# Designing a nanobody against TraB

Target, TraB: MASTPNSLNPTGPAPKMMPEGSRKVCVLNGSRQLDQVVKGEWMTIKVLPENGLPKGIYQLAEATKPDTGKDGKESAYTGQVLHVDSKAVYQLSGKGIVEHSRSAFADLEAKGDQIVAGRTYTVGYVNGKGTARPGQAASLAQQQQRSASKGGGISL

Starting nanobody (both chains are numbered sequentially, with no antibody numbering scheme): QVQLQESGGGLVQAGGSLRLSCAAAGRTSSLDSVGWFRQAPGKEREFVGTMILLNGATYYADSVKGRFIISRDNAKNTVYLQMNSLKPEDTAVYYCAADEDGIVYDGDADYWGQGTQVTVSS

Predicted starting complex, target first:
């Protein structure tokens, strides 16, 4: 039952599963470990709280960049933050890991909020600009109700 | 948030030894690693060695392995580079670097010092 869509990559050999410097996050045994390949071996760099993240081994090199809506489309990504580094925030989103620029969280950080691994965020993109908010994406009904009541709530 | 300052550079004859210091100030508890780089005139900056702060493990470029030793003094928030059996090709400006996001060895470190000159005469 084979179908050969043009999604196969015809390029040369794929990089090995653990190129030097590759990072992974291992969620197991009640902790979240950041590991990195050093001289062909995985070495644990940091040990952090699990924070309710699903058990698993998450290869950060397999993260994808978000669709930032440069062609007028809007997009949104909802899920738990997996890992935070100085320039990027990695989020579990549906099928995989999305690597957001940390600038998408800048409004939260400017208010003094921390980006919390394990917490659910929705990151929306319009015209290349990302804006993260804690929590789930609002439904269409909730969005309409929120627009009708703007200026009256304590939201934010 | 972290400031790094190198010291200990100077002129030394080939075969000699020199110890560089990298003093760290600020929120040093957030760092994952501290490493050393060097840049000779007309060359790109190259990796020398790094230390993983969780457990003190060290890694070195092949060109310095067995001659250079990274150590630390946690009470002084200082990482050292002991350079032994120096060669004229070790002449360079030496930089310390630190990172909050993994191991320092590819030039994308979060924090950099200003550098200290090491000159090895023949």
């Amino acid at each position: 039952m084979a179908s050969t869509p043009n999604s196969l990559n015809p390029t040369g050999p794929a990089p090995k599963m653990m190129p030097e410097g590759s990072r992974k996050v291992c969620v197991l045994n009640g902790s979240r470990q950041l590991d990195q390949v050093v001289k062909g071996e995985w070495m644990t760099i940091k040990v952090l709280p699990e924070n309710g993240l699903p058990k698993g081994i998450y290869q950060l090199a397999e993260a994808t960049k978000p669709d930032t809506g440069k062609d007028g489309k809007e997009s949104a990504y909802t899920g738990q933050v997996l890992h935070v580094d100085s320039k990027a925030v990695y989020q579990l989103s549906g099928k995989g890991i999305v690597e957001h620029s940390r600038s998408a969280f800048a409004d939260l950080e400017a208010k003094g909020d921390q980006i919390v691994a394990g917490r659910t965020y929705t990151v929306g993109y319009v015209n290349g600009k990302g804006t993260a908010r804690p929590g789930q994406a609002a439904s269409l009904a909730q969005q309409q109700q929120r627009s009708a009541s703007k200026g009256g709530g304590i939201s934010l | 948030q972290v400031q790094l300052q190198e010291s200990g550079g100077g002129l030394v004859q080939a075969g000699g030894s020199l110890r560089l210091s990298c003093a760290a100030a600020g929120r040093t508890s957030s760092l994952d690693s501290v490493g050393w780089f060097r840049q000779a005139p007309g060359k790109e900056r190259e990796f020398v060695g790094t230390m993983i702060l969780l457990n003190g493990a060290t890694y070195y470029a092949d060109s310095v392995k067995g001659r250079f030793i990274i150590s630390r003094d946690n009470a002084k928030n200082t990482v050292y580079l002991q350079m032994n059996s120096l060669k004229p090709e070790d002449t360079a400006v030496y930089y310390c670097a630190a990172d909050e996001d993994g191991i320092v060895y590819d030039g994308d470190a979060d924090y950099w010092g200003q550098g200290t000159q090491v000159t090895v005469s023949s």

All structures and binding effects here are computed predictions, not laboratory measurements.

## 1. Y59R and D101I

Is the mutant with Y59R and D101I worth pursuing for binding?

Result: No, it is predicted to bind worse than the starting nanobody, which remains the working design.

Originally, Tyr59 in the binder's CDR2 loop rests against the target's Val38 and Lys39. Asp101 in CDR3 hydrogen-bonds to the target's Ser86 and, through the backbone, to Arg23. Arginine could repel Lys39, and isoleucine has no polar side chain for Ser86. The mutant cannot be placed reliably, however, and neither swap can be blamed alone.

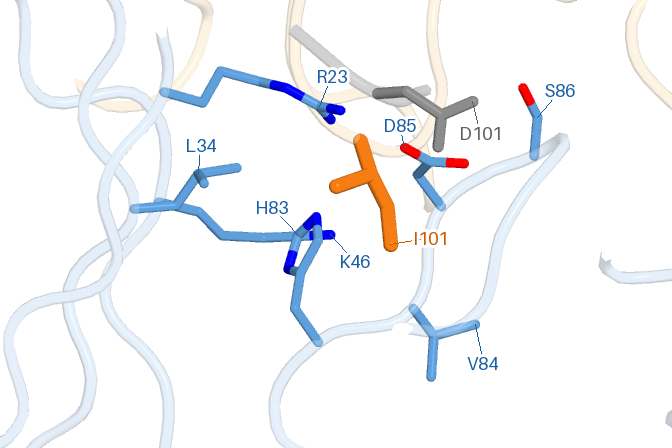
D101I near the target's Arg23, Asp85 and Ser86, with the old side chain gray, the new one orange and target residues blue. Each close-up shows one of several predicted models, with close polar atoms joined by dashes; the text counts only contacts that most of the models share.

## 2. Y59G and I103T

Do Y59G and I103T make this nanobody a better binder?

Result: No, the prediction is a worse one, and both swaps are dropped.

Ile103 in CDR3 lies against Gln36, Val38 and Ile45 on the target's strands, with a backbone hydrogen bond to Gln36. Threonine is smaller and more polar, while glycine removes the Tyr59 ring entirely. Both may leave Val38 less covered, though the mutant's position is too uncertain to tell.

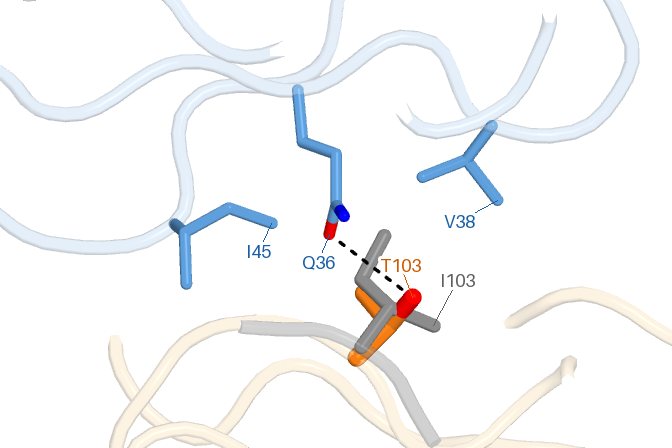
I103T beside the target's Gln36, Val38 and Ile45.

## 3. Y105P

True or false: Y105P would boost the binder's affinity for the target.

Result: False; predicted affinity stays about level, so Tyr105 is kept.

This CDR3 tyrosine touches the target's Glu20 and Gly21 and hydrogen-bonds to the Gly21 backbone. Proline makes no lasting contact, and the binder's Ile103 stops packing against Gln36. These contacts apparently add little at this stage.

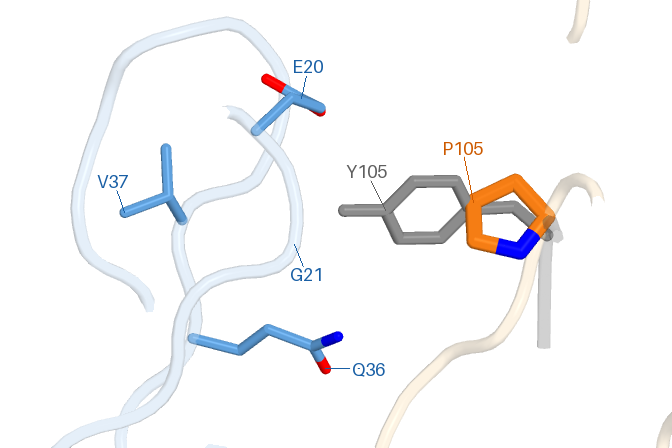
Y105P near the target's Glu20, Gly21 and Gln36.

## 4. I52P and I103T

Is the mutant carrying I52P and I103T worth pursuing?

Result: No, its modelled binding is weaker, and the working design stands.

The binder's Ile52, in CDR2, and Ile103 both touch the target's Ile45. Proline constrains the backbone and threonine offers less nonpolar surface, so either could disturb this hydrophobic cluster. No dependable bound structure emerges to separate their effects.

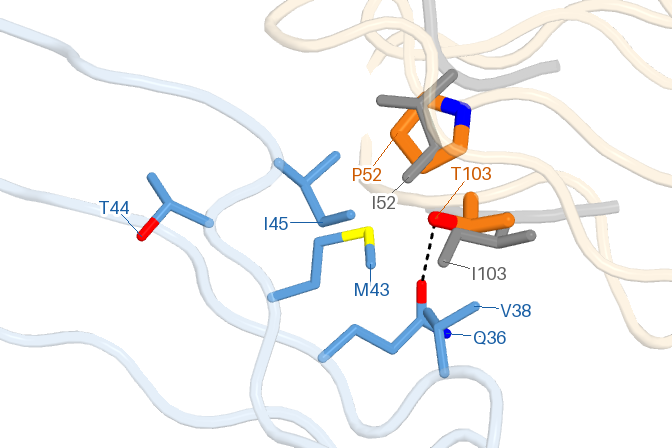
I52P and I103T near the target's Gln36, Val38, Met43 and Ile45.

## 5. I52F and D101Y

Do I52F and D101Y make a better binder?

Result: No, a worse one by computation, so neither is kept.

One aromatic ring replaces the binder's isoleucine beside the target's Ile45. Another replaces the short aspartate that fits against the target's Asp85 and Ser86. The added bulk may be hard to accommodate, but the model settles on no clear placement.

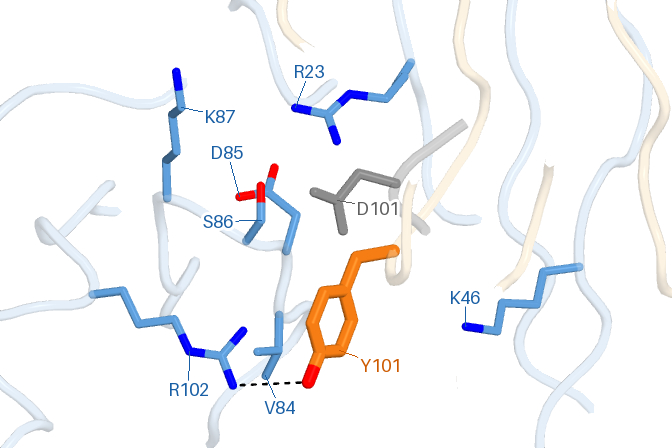
D101Y near the target's Arg23, Asp85, Ser86 and Lys87.

## 6. I52Q and D101E

True or false: I52Q with D101E would raise affinity.

Result: False; predicted affinity goes down, and both swaps are discarded.

Glutamine brings a polar group toward the target's Ile45. Glutamate keeps the charge of the binder's Asp101 but reaches one carbon farther, which could misalign the hydrogen bonds to Ser86. With the binding position again uncertain, either swap could be responsible.

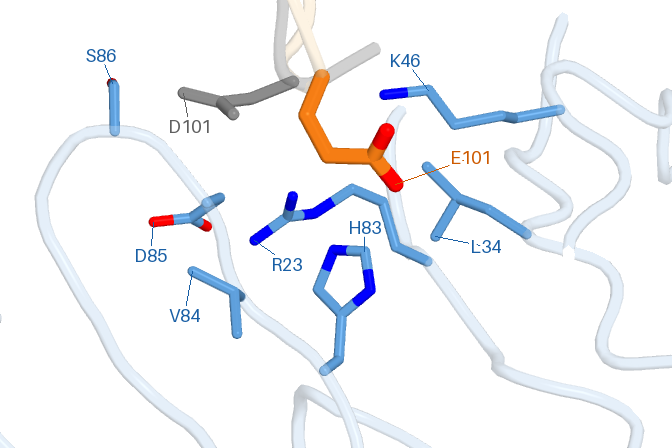
D101E, with the mutant laid onto the earlier design's pose, near the target's Arg23, Asp85 and Ser86.

## 7. L54F

Is the L54F mutant worth pursuing for binding?

Result: Yes, it is predicted to bind far better, and it becomes the working design.

Leu54 in CDR2 touches only the target's Thr44. Phenylalanine extends along that strand over Thr44, Ile45 and Lys46. Its broad ring probably helps by burying more surface, as even threonine and lysine have nonpolar parts to pack against.

CDR3 contacts shift too. The binder's Glu100 gives up a backbone hydrogen bond to Lys46 and meets Ser86. Tyr105 loses its bond to Gly21 and settles against Val38 and Lys39.

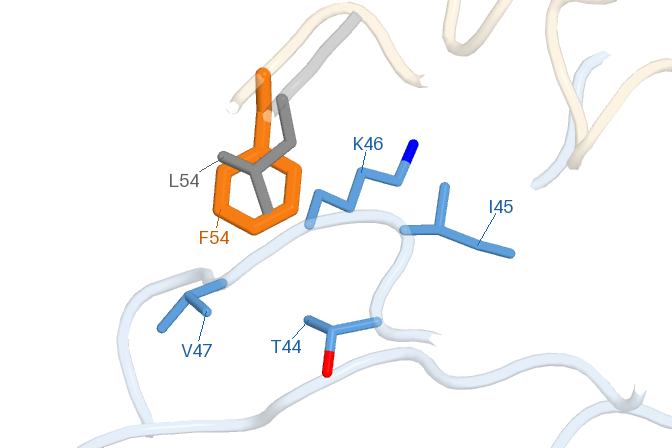
L54F beside the target's Thr44, Ile45, Lys46 and Val47.

## 8. Y105K

Does Y105K make this a better binder?

Result: No, it is predicted to be much the same, and the working design keeps its tyrosine.

The binder's Tyr105 now lies on the target's Val38 and Lys39, whereas lysine only grazes Gly21 and Gln36. As with proline, losing the ring costs little, which suggests that other residues carry the interface in this design.

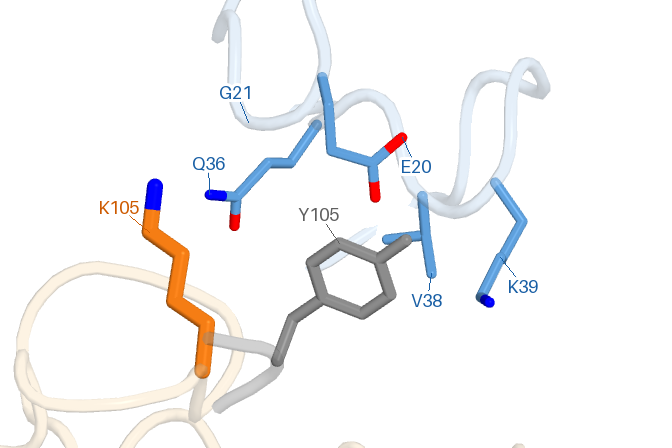
Y105K near the target's Gly21, Gln36, Val38 and Lys39.

## 9. Y59E

True or false: Y59E would strengthen binding.

Result: True, computed affinity goes up, and Y59E joins L54F in the working design.

Before this swap, the binder's Tyr59 has come to rest on the target's Met43. Glutamate instead lies against Val38 and Lys39, forming a salt bridge with that loop lysine. Asp62 in the binder's framework also pairs with Lys39, and Ile103 picks up Met43. The two acids probably outweigh any repulsion from the binder's Lys65, which now sits near Lys39 as well.

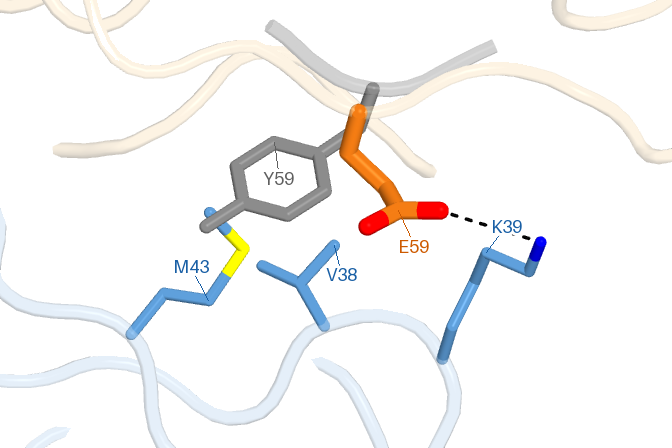
Y59E beside the target's Val38, Lys39 and Met43.

## 10. I103L

Is the I103L mutant worth pursuing?

Result: No, it is expected to bind far worse, so Ile103 stays.

The binder's isoleucine packs against the target's Gln36, Val38, Met43 and Ile45. Leucine keeps the backbone bond to Gln36 and still touches Val38 and Ile45, but no longer packs on Gln36 or Met43. The binder's Tyr105 also parts from Lys39. Leucine is the same size but branches farther from the backbone, so shape is the likely problem.

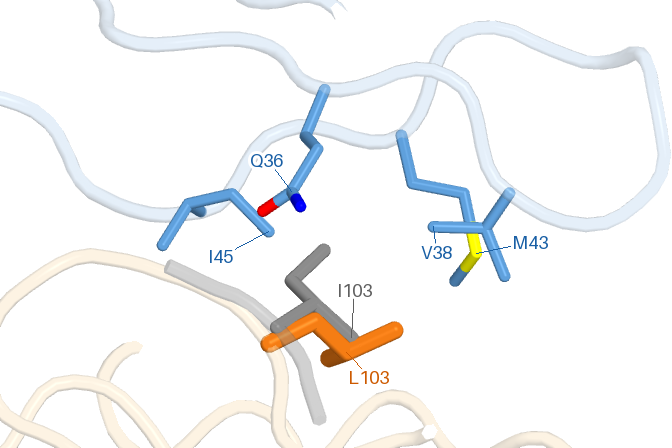
I103L among the target's Gln36, Val38, Met43 and Ile45.

## 11. Y105R

Does Y105R make the nanobody a better binder?

Result: No, the model makes it a worse one, and the swap is dropped.

Arginine gives up the tyrosine's packing on the target's Val38 and Lys39 and merely brushes Glu20. Lysine lost the same packing harmlessly, but that was before Y59E. The ring may matter more now, though the contacts alone do not explain the difference.

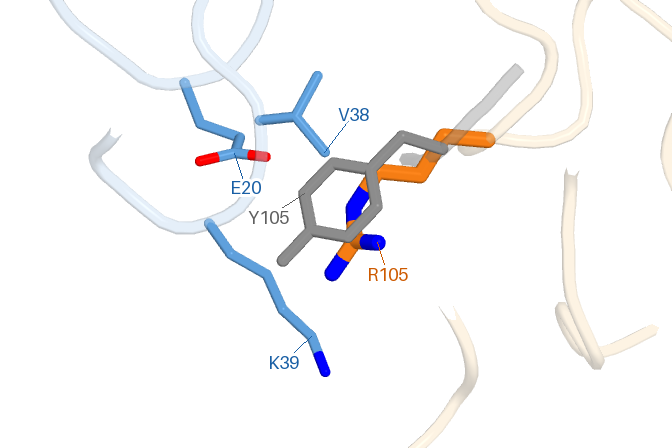
Y105R near the target's Glu20, Val38 and Lys39.

## 12. E59W

True or false: E59W would boost affinity for the target.

Result: False; predicted affinity falls sharply, and Glu59 is retained.

Tryptophan still touches the target's Val38 and Lys39 but cannot form a salt bridge. The binder's framework also loses its contacts with Lys39, including the Asp62 salt bridge and a backbone hydrogen bond from Tyr60. Packing alone seems a poor substitute for this polar network.

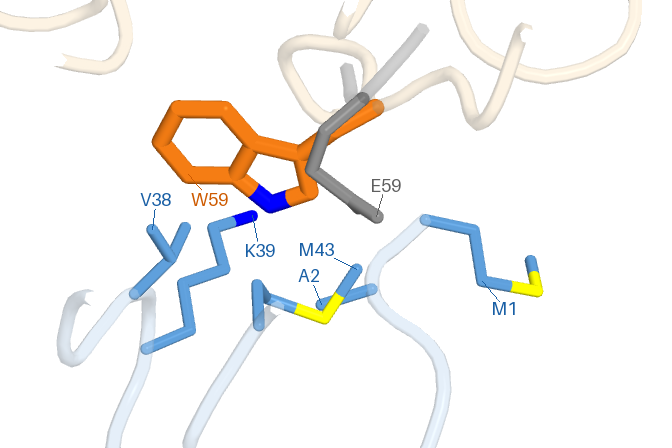
E59W beside the target's Val38, Lys39 and Met43.

## 13. I103V

Is the I103V mutant worth pursuing for binding?

Result: Not for binding; the prediction is essentially unchanged, so Ile103 remains.

Valine loses the target's Met43 but keeps the packing on Gln36, Val38 and Ile45 and the backbone bond to Gln36. Leucine also lost Met43, so that contact is unlikely to explain its poor showing. Valine and isoleucine both branch at the first side-chain carbon, a shape that may preserve the fit against Gln36.

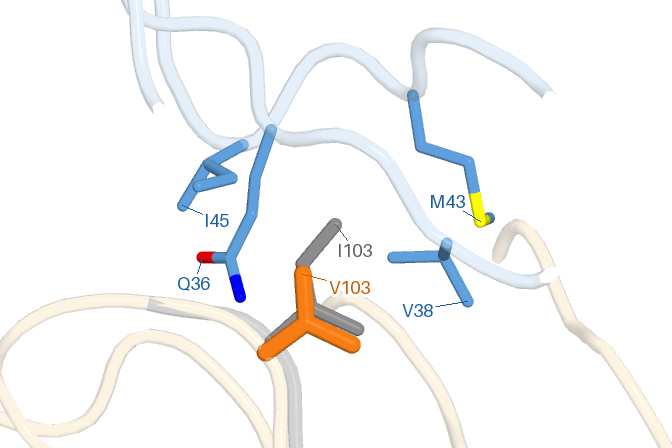
I103V among the target's Gln36, Val38, Met43 and Ile45.

## 14. Y105N

Does Y105N make this a better binder?

Result: No, it is predicted to be worse, and Tyr105 stays.

Asparagine hydrogen-bonds to the target's Glu20 but leaves Val38 and Lys39, and the binder's Ile103 loses Met43. Together with the arginine result, this suggests that once Glu59 is present, reaching toward Glu20 does not repay the lost ring packing.

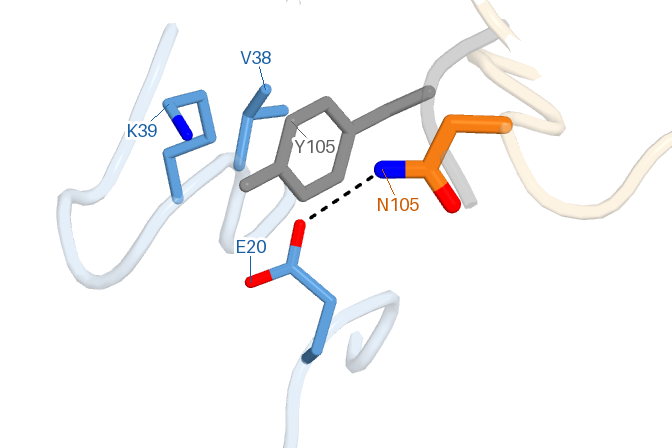
Y105N near the target's Glu20, Val38 and Lys39.

## 15. I52T and G102I

True or false: I52T with G102I would increase affinity.

Result: True, predicted affinity rises, and both swaps enter the working design.

The binder's Ile52 touches the target's Met43 and Ile45, while the smaller threonine keeps only Met43. In CDR3, Gly102 hardly reaches Gln36 and Ile45, whereas isoleucine packs against the target's Arg23, whose side chain has a nonpolar stem. That new contact is a plausible source of the gain, but neither swap is tested alone.

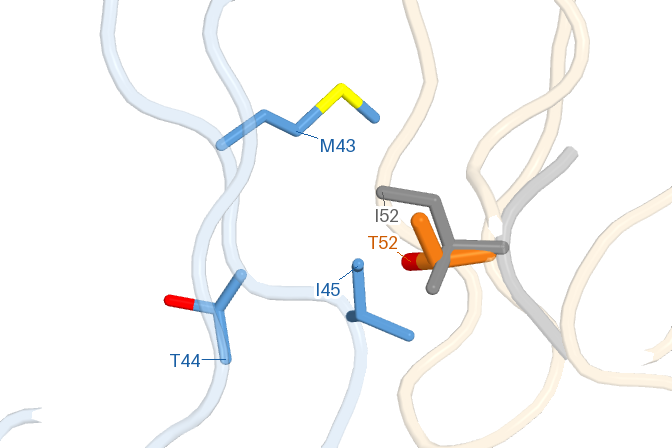
I52T beside the target's Met43, Thr44 and Ile45.

## The best design

The best design combines I52T, L54F, Y59E and G102I. It is predicted to bind far better than the starting nanobody, with a confidently modelled interface.

Final sequence: QVQLQESGGGLVQAGGSLRLSCAAAGRTSSLDSVGWFRQAPGKEREFVGTMTLFNGATEYADSVKGRFIISRDNAKNTVYLQMNSLKPEDTAVYYCAADEDIIVYDGDADYWGQGTQVTVSS

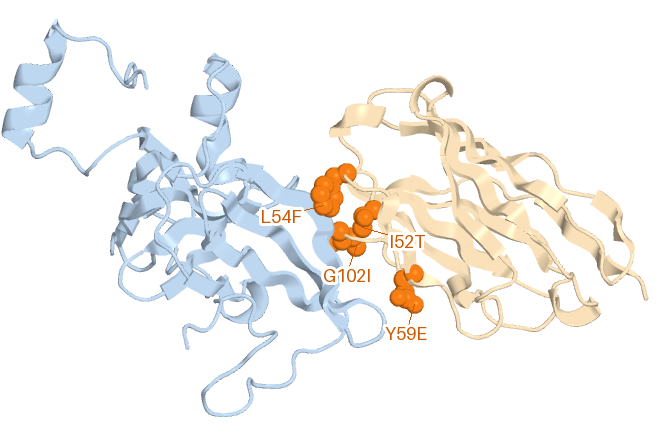
The whole final complex, with the target pale blue, the binder pale orange and the side chains that differ from the start as orange spheres.

## What TraB wants from a binder

The predictions favor nonpolar cover for the target's strands and charge pairing at Lys39. The binder's position 54 suits an aromatic ring, with phenylalanine spanning the target's Thr44 to Val47. Position 103 suits isoleucine or valine against Gln36, Val38 and Ile45. Position 59 suits glutamate, which joins the binder's Asp62 in holding Lys39. With that pairing in place, tyrosine is preferred at 105.

The binder's Thr52 and Ile102 are favored as a pair. Asp101 is worth keeping for its bonds to the target's Ser86, although its replacements all come with a second swap. The binder's Asp32 and Asp110 form salt bridges with the target's Lys46 and Lys87, but their contributions are untested.

The predictions argue against leucine at 103, tryptophan in place of Glu59, and trading the Tyr105 ring for arginine or asparagine.